# Side-chain changes in a minibinder against NrdH

The target was the glutaredoxin-like protein NrdH from Bacillaceae.

Target sequence: MSKKIIVYTTNDCIECTMVKQVLTEEGIPFEVRDISVNHEYQKEVEKYGYLGVPVTIAGDKAVKGFTNELKEIIEMAKQEKLF

Starting minibinder sequence: SMTVREFRRVARRNGQYREVMRLGLNFMDYLREIVGLSEEEALRMMAEALELFIRQMEADGPRPPEAEPPLSPEEEEAARRFERILDEIERMLQ

Predicted structure:
């Protein structure tokens, strides 16, 4: 059972674009949830303890931004399950 | 090359230099440490990222000039590293 990666994004967001580009280039499947088109997605982001995007969800992990924690999620996804 | 000059101009005009510097350094670290690219390959991909940054910043439009305090010593070191990357890209694109 593969782990699903979710990325919360918004329009006009350089960091969001970079996160999506990296996941795409690594061949990691992910679902985009755009907070600008569905207010319920913003509520979901807030439940993880964040007020803004990008937020990447991988199983129990939630990470905001293009940071070292995201790099760790990417490495884990590449090692555990080939998509 | 005009790409690096344009990037610097737009980032400063928009008050986004500190933000895109951090993103660019993080992307470079990702390319070298996670993807495992050579420096040359990573610089080529960074050059493509600069064009993406320019397009996004142009779409964002101008913002008030940076009114933030001066860069901290840590940020000054990061800026020197980022500027070296930009200089290498500029040389490579000639």

Every structure here was generated by a model, and every effect on binding was predicted from those structures rather than measured.

## Step 1: p.Met45Arg

With p.Met45Arg in binder helix 3, the modelled complex seemed far more tightly bound. The starting design could not be placed reliably on the target, so Met45 offered no contacts for comparison. Arg45 lay against target Gln21 and formed a salt bridge with target Glu25. A long, positive side chain suits this acidic spot, and the charge pair probably helped settle the binder's orientation. This variant became the baseline, the best design so far.

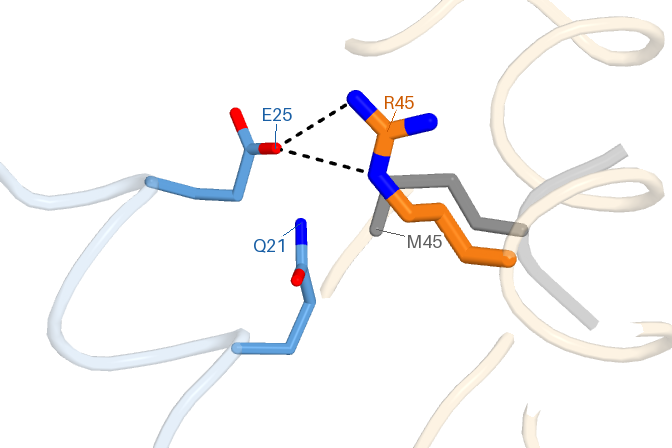
Binder p.Met45Arg near target Gln21 and Glu25, with the old binder overlaid on the new pose, the old side chain gray, the new one orange and target residues blue. The close-ups each come from a single predicted structure, whose polar contacts are dashed; the discussion ignores those that don't recur across predictions.

## Step 2: p.Phe53Met

Next came p.Phe53Met in helix 3, which gave a tighter predicted binder than the baseline. Phe53 had rested on target Ile14, whereas Met53 only grazed it, and the binder shifted. Binder Leu23 gained target Ile14 and Phe66, and binder Ile34 reached target Lys71. Meanwhile, binder Phe27, Tyr30 and Val35 lost their packing against target Gln21, Glu26 and Glu25, respectively. Replacing a rigid ring with a flexible chain may have let helix 2 seat better. The change was kept.

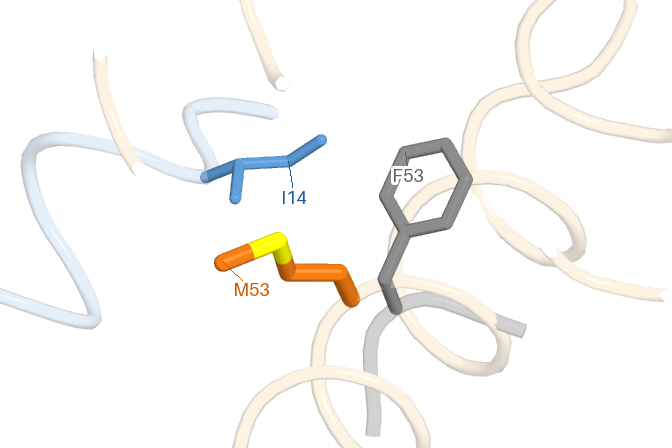
Binder p.Phe53Met beside target Ile14, with the old binder overlaid on the new pose.

## Step 3: p.Phe27Tyr

With p.Phe27Tyr introduced in helix 2, predicted affinity held steady. Both rings sat against target Met18, Val22 and Phe66, and tyrosine added a hydrogen bond to target Glu25. Other contacts were traded, with binder Tyr30 gaining target Glu26 but leaving target Phe66, for example. The new bond may only have repaid the cost of taking a hydroxyl out of water. Phe27 stayed.

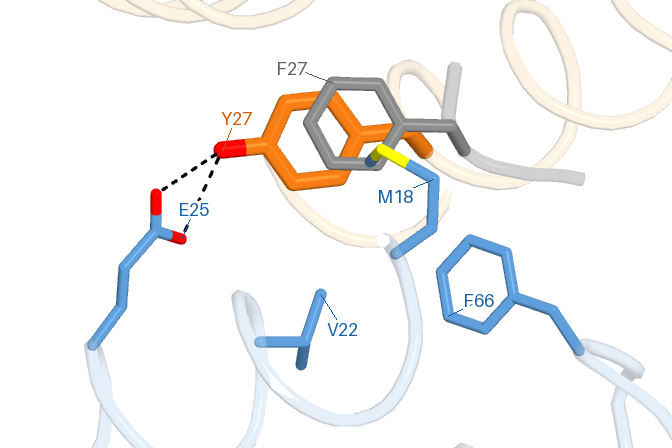
Binder p.Phe27Tyr with target Met18, Val22, Glu25 and Phe66.

## Step 4: p.Leu23Trp

The p.Leu23Trp change in helix 2 hurt predicted binding badly. Leu23 had nestled among target Ile14, Glu15, Met18 and Phe66. Trp23 lost Ile14 from that set, and binder Ile34 came away from target Glu75. The indole was probably too bulky for the site and disturbed the fit farther along the helix. The baseline kept Leu23.

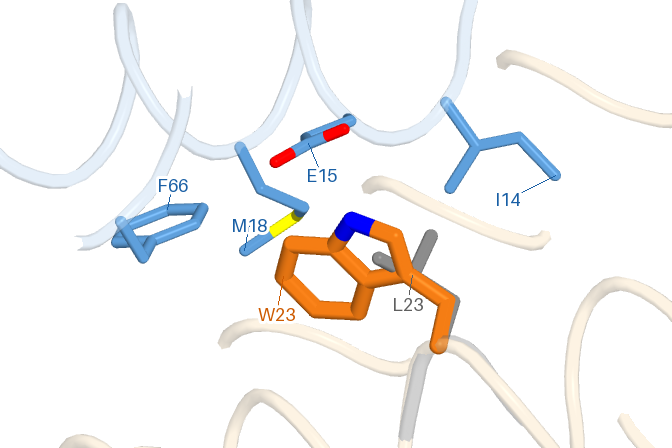
Binder p.Leu23Trp with target Ile14, Glu15, Met18 and Phe66, the old binder overlaid on the new pose.

## Step 5: p.Met57Ala

With p.Met57Ala in helix 3, the modelled complex seemed just as tightly bound. Met57 had leaned on target Ile14, which alanine hardly reached. Binder Met53 picked up target Met18, and binder Asn26 gained a backbone hydrogen bond with target Lys71, while binder Glu19 approached the like-charged target Glu15. Either the lost packing mattered little or the rearrangement offset it. The change was not carried forward.

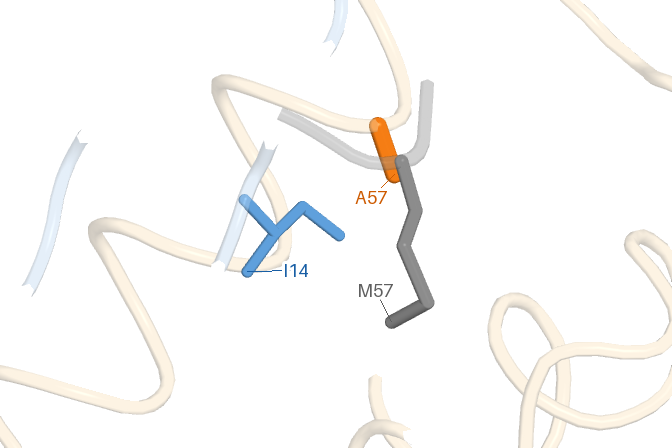
Binder p.Met57Ala beside target Ile14.

## Step 6: p.Leu23Tyr

This step evaluated p.Leu23Tyr, and the result was a far looser predicted binder than the baseline. Tyr23 retained target Ile14, Glu15 and Met18 but lost Phe66, and binder Ile34 again parted from target Glu75. Tryptophan and tyrosine gave up different local contacts, so their shared problem was more likely a large, flat ring in a space suited to leucine. Leu23 remained.

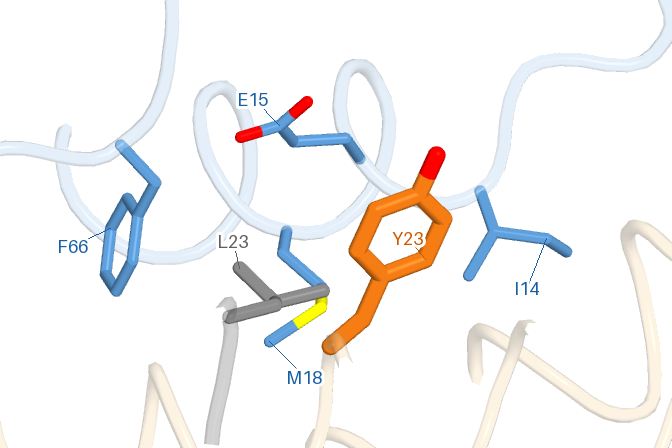
Binder p.Leu23Tyr with target Ile14, Glu15, Met18 and Phe66.

## Step 7: p.Ala49Gln

With p.Ala49Gln introduced in helix 3, predicted affinity rose sharply. Ala49 had only brushed target Met18, whereas Gln49 lay against it and hydrogen-bonded to target Gln21. Glutamine plausibly filled a gap, offering methylene groups for packing and an amide for a polar partner.

Elsewhere, binder Met53 gained target Met18, binder Glu19 met target Ile14 and neared Glu15, and binder Leu23 left target Phe66. That last contact therefore appeared dispensable. This variant became the baseline.

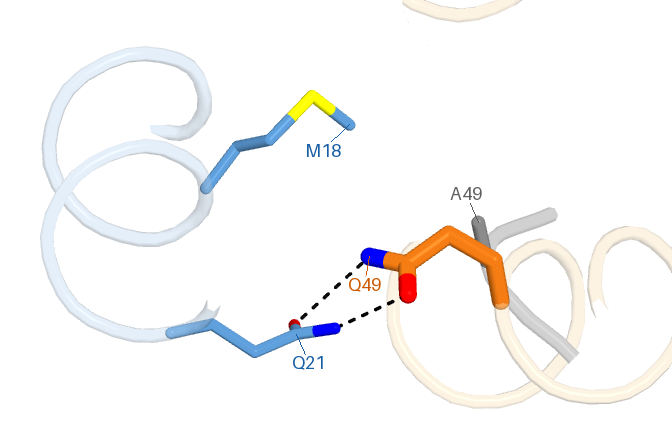
Binder p.Ala49Gln with target Met18 and Gln21.

## Step 8: p.Asp60Leu

The p.Asp60Leu change in helix 3 was neutral for predicted binding. Asp60 had sat against target Asp12, putting negative charges together, and leucine kept the contact without the charge. Binder Glu19 withdrew from target Ile14 and Glu15, and binder Met53 from target Met18. The repulsion may have been weak, as it often is where water screens charges, or lost packing may have cancelled the relief. Asp60 stayed.

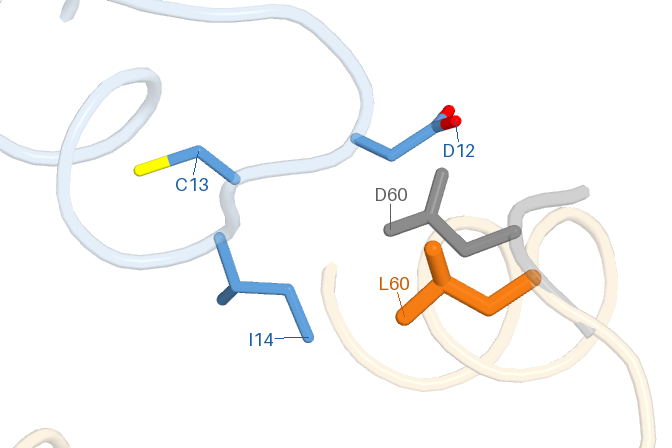
Binder p.Asp60Leu with target Asp12, Cys13 and Ile14.

## Step 9: p.Gln56Tyr

With p.Gln56Tyr in helix 3, the computed complex seemed about as tightly bound as the baseline. Gln56 had touched target Ile14 and Thr17 and hydrogen-bonded to the latter. Tyr56 kept that packing, added target Met18 and bonded to target Gln21 instead. Binder Gln49 lost its own hold on Met18, so the ring seemed mainly to redistribute interactions. The change was set aside.

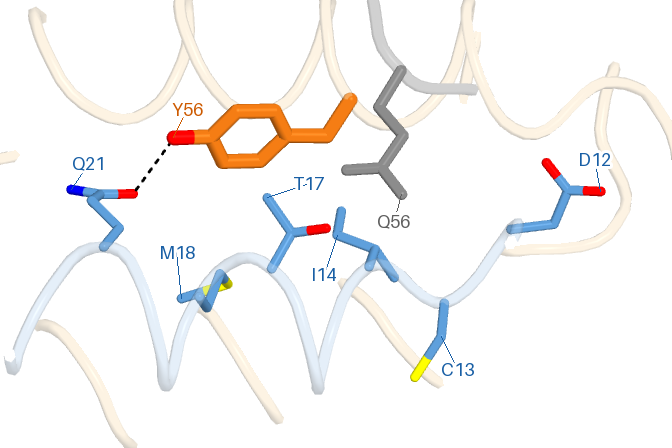
Binder p.Gln56Tyr with target residues including Ile14, Thr17, Met18 and Gln21.

## Step 10: p.Tyr30Met

The change under evaluation was p.Tyr30Met in helix 2, and it gave a much looser predicted binder. Tyr30 had contacted target Val22, Glu26 and Phe66, with a hydrogen bond to Glu26. Met30 kept Val22 and Phe66 but exchanged Glu26 for target Leu70, Lys71 and Ile74. Binder Ile34 and Val35 gained packing, while the losses included the hydrogen bond from binder Asn26 to the backbone of target Phe66. Wider packing apparently could not replace the ring and those hydrogen bonds. Tyr30 was retained.

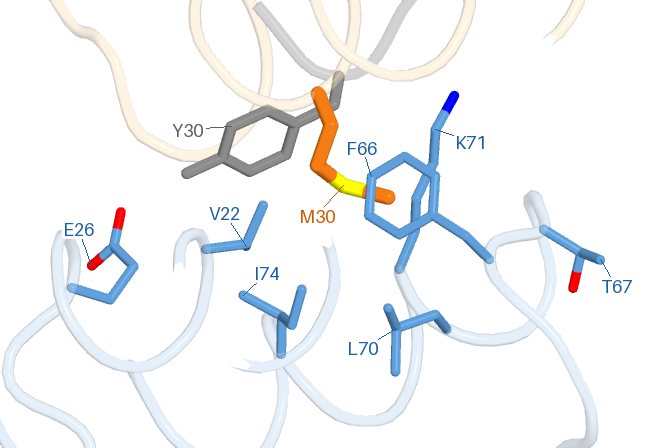
Binder p.Tyr30Met with target Val22, Glu26, Phe66, Thr67, Leu70, Lys71 and Ile74.

## Step 11: p.Glu19Leu

With p.Glu19Leu introduced in helix 2, computed affinity stayed level. Leu19 touched target Ile14 as Glu19 had, and removed the negative charge near target Glu15. As at binder position 60, an unfavorable-looking pair of acids seemed to cost little. The baseline kept Glu19.

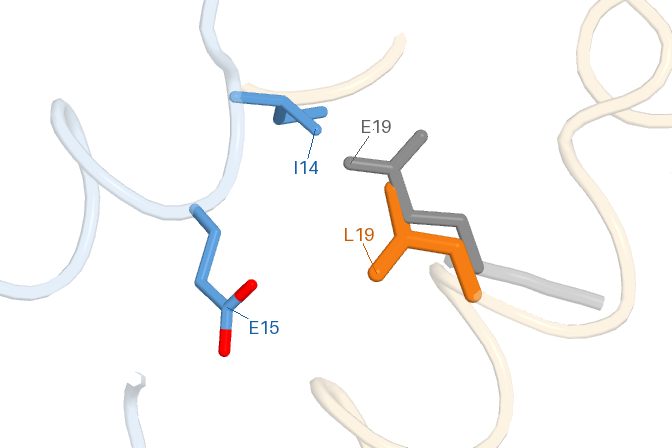
Binder p.Glu19Leu with target Ile14 and Glu15.

## Step 12: p.Glu33Lys

The p.Glu33Lys change in helix 2 made no real difference to predicted binding. Neither side chain made lasting contact with the target. Binder Asp29 gained a salt bridge to target Lys71, but without evident benefit, perhaps because such charges can be served about as well by water. The change was dropped.

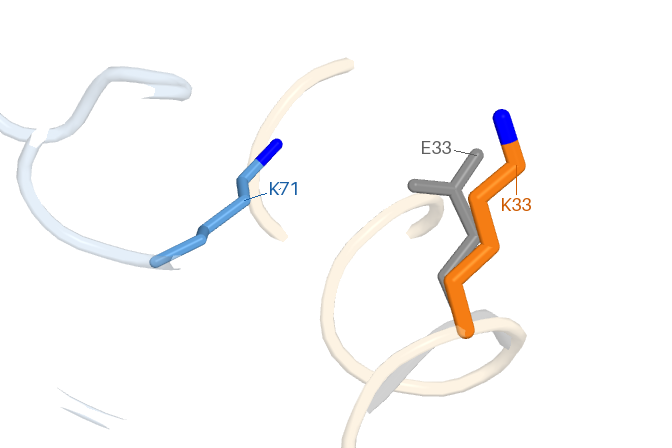
Binder p.Glu33Lys with target Lys71.

## Step 13: p.Glu33Trp

With p.Glu33Trp, the modelled complex seemed no tighter and no looser. Tryptophan, like glutamate, found no consistent partner on the target. Acidic, basic and aromatic residues had now fared alike here, suggesting that the position lay outside the working interface. Glu33 stayed.

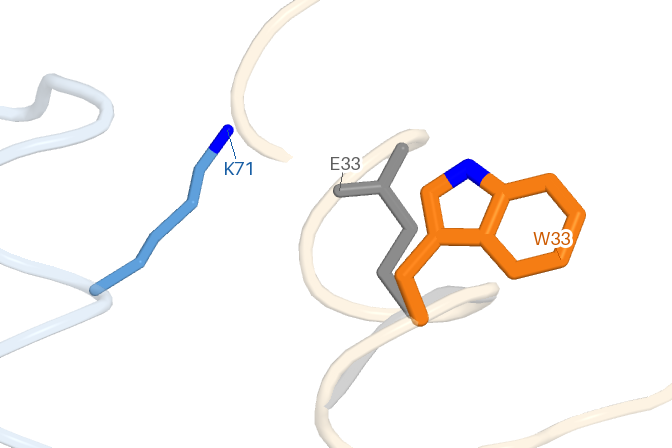
Binder p.Glu33Trp with target Lys71.

## Step 14: p.Phe27Leu

Evaluating p.Phe27Leu gave a binder predicted to be far looser than the baseline. Phe27 had spanned target Met18, Val22 and Phe66, but Leu27 no longer reached Val22. In helix 3, binder Met53 lost target Met18, and binder Gln56 lost its packing against target Thr17. Since tyrosine had covered the whole patch and been tolerated, this position probably needed the reach of an aromatic ring. Phe27 was retained.

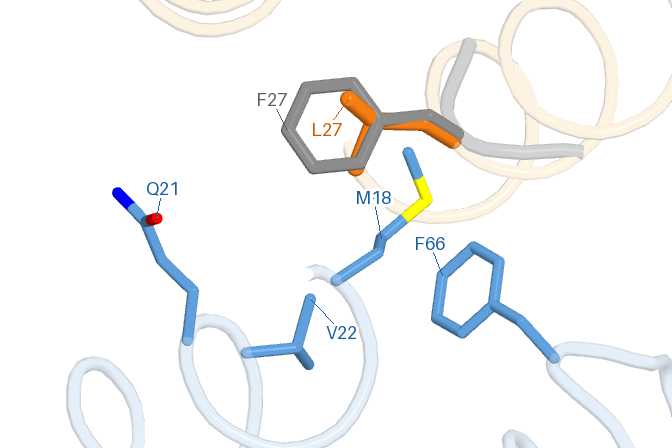
Binder p.Phe27Leu with target Met18, Gln21, Val22 and Phe66.

## Step 15: p.Asp60Tyr

With p.Asp60Tyr in place, expected affinity was essentially unchanged. Tyr60 removed the like-charge pairing with target Asp12, still touched that residue, and extended over target Cys13 and Ile14. Binder Glu19 and Met53 lost the same contacts as with leucine here, so local gains may again have been offset elsewhere. Asp60 remained.

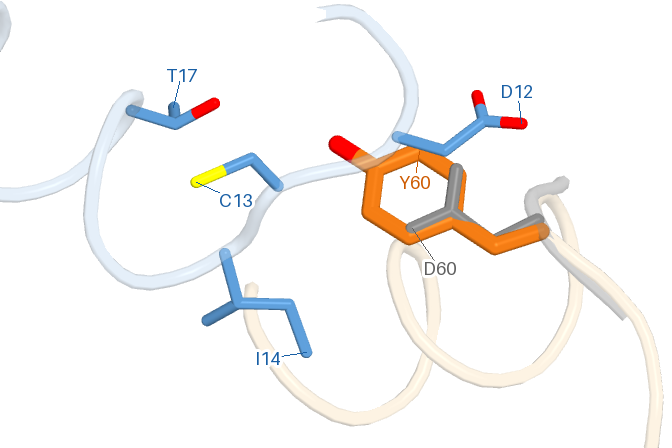
Binder p.Asp60Tyr with target Asp12, Cys13, Ile14 and Thr17.

## Step 16: p.Arg63Asn

The p.Arg63Asn change, in a binder loop, neither helped nor hurt predicted binding. Arg63 had only skimmed target Asp12, and Asn63 had no persistent target contact. Despite the opposite charges, the arginine had formed no salt bridge there, so there was probably little to lose. The baseline stood.

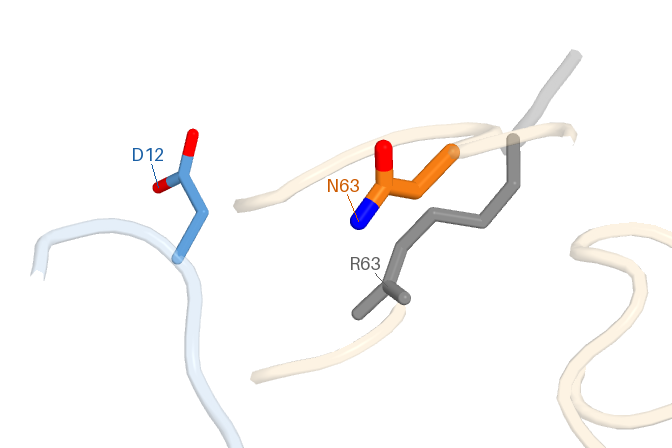
Binder p.Arg63Asn with target Asp12.

## Step 17: p.Asn26Met

With p.Asn26Met in helix 2, the predicted complex seemed as tightly bound as before. Asn26 had rested on target Phe66 and hydrogen-bonded to its backbone. Met26 gave up that bond but stretched along target Phe66, Thr67 and Asn68, while binder Gln49 lost target Met18. The added packing may have balanced these losses. The change was not adopted.

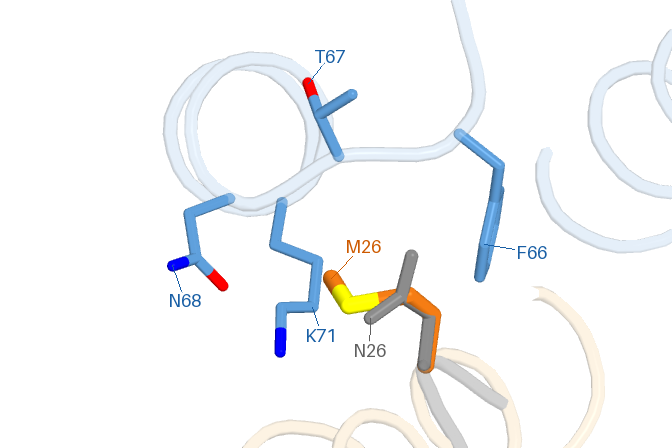
Binder p.Asn26Met with target Phe66, Thr67, Asn68 and Lys71.

## The final design and what the target favored

The best design carried p.Met45Arg, p.Phe53Met and p.Ala49Gln. It was predicted to bind far better than the start, with a confidently modelled interface.

Final sequence: SMTVREFRRVARRNGQYREVMRLGLNFMDYLREIVGLSEEEALRRMAEQLELMIRQMEADGPRPPEAEPPLSPEEEEAARRFERILDEIERMLQ

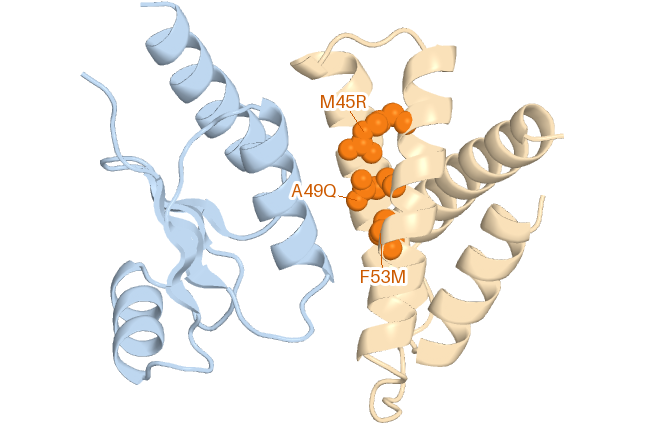
The whole final complex, with the target pale blue, the binder pale orange and side chains that differ from the start as orange spheres.

On binder helix 2, the predictions favored a close fit to the hydrophobic surface formed by target Ile14, Met18, Val22 and Phe66. That meant leucine at position 23, an aromatic ring (phenylalanine or tyrosine) at 27, and at 30 a tyrosine able to hydrogen-bond to target Glu26. They argued strongly against large rings at 23, leucine at 27 and methionine at 30.

On binder helix 3, they favored arginine at 45 to pair with target Glu25, glutamine at 49 to reach target Met18 and Gln21, and flexible methionine over phenylalanine at 53, beside target Ile14.

The changes tried at binder positions 19, 26, 33, 56, 57, 60 and 63 left predicted binding about the same, even when they added contacts or removed like charges. Overall, the predictions favored hydrophobic side chains sized to the surface around target Met18, flanked by polar partners for target Gln21, Glu25 and Glu26.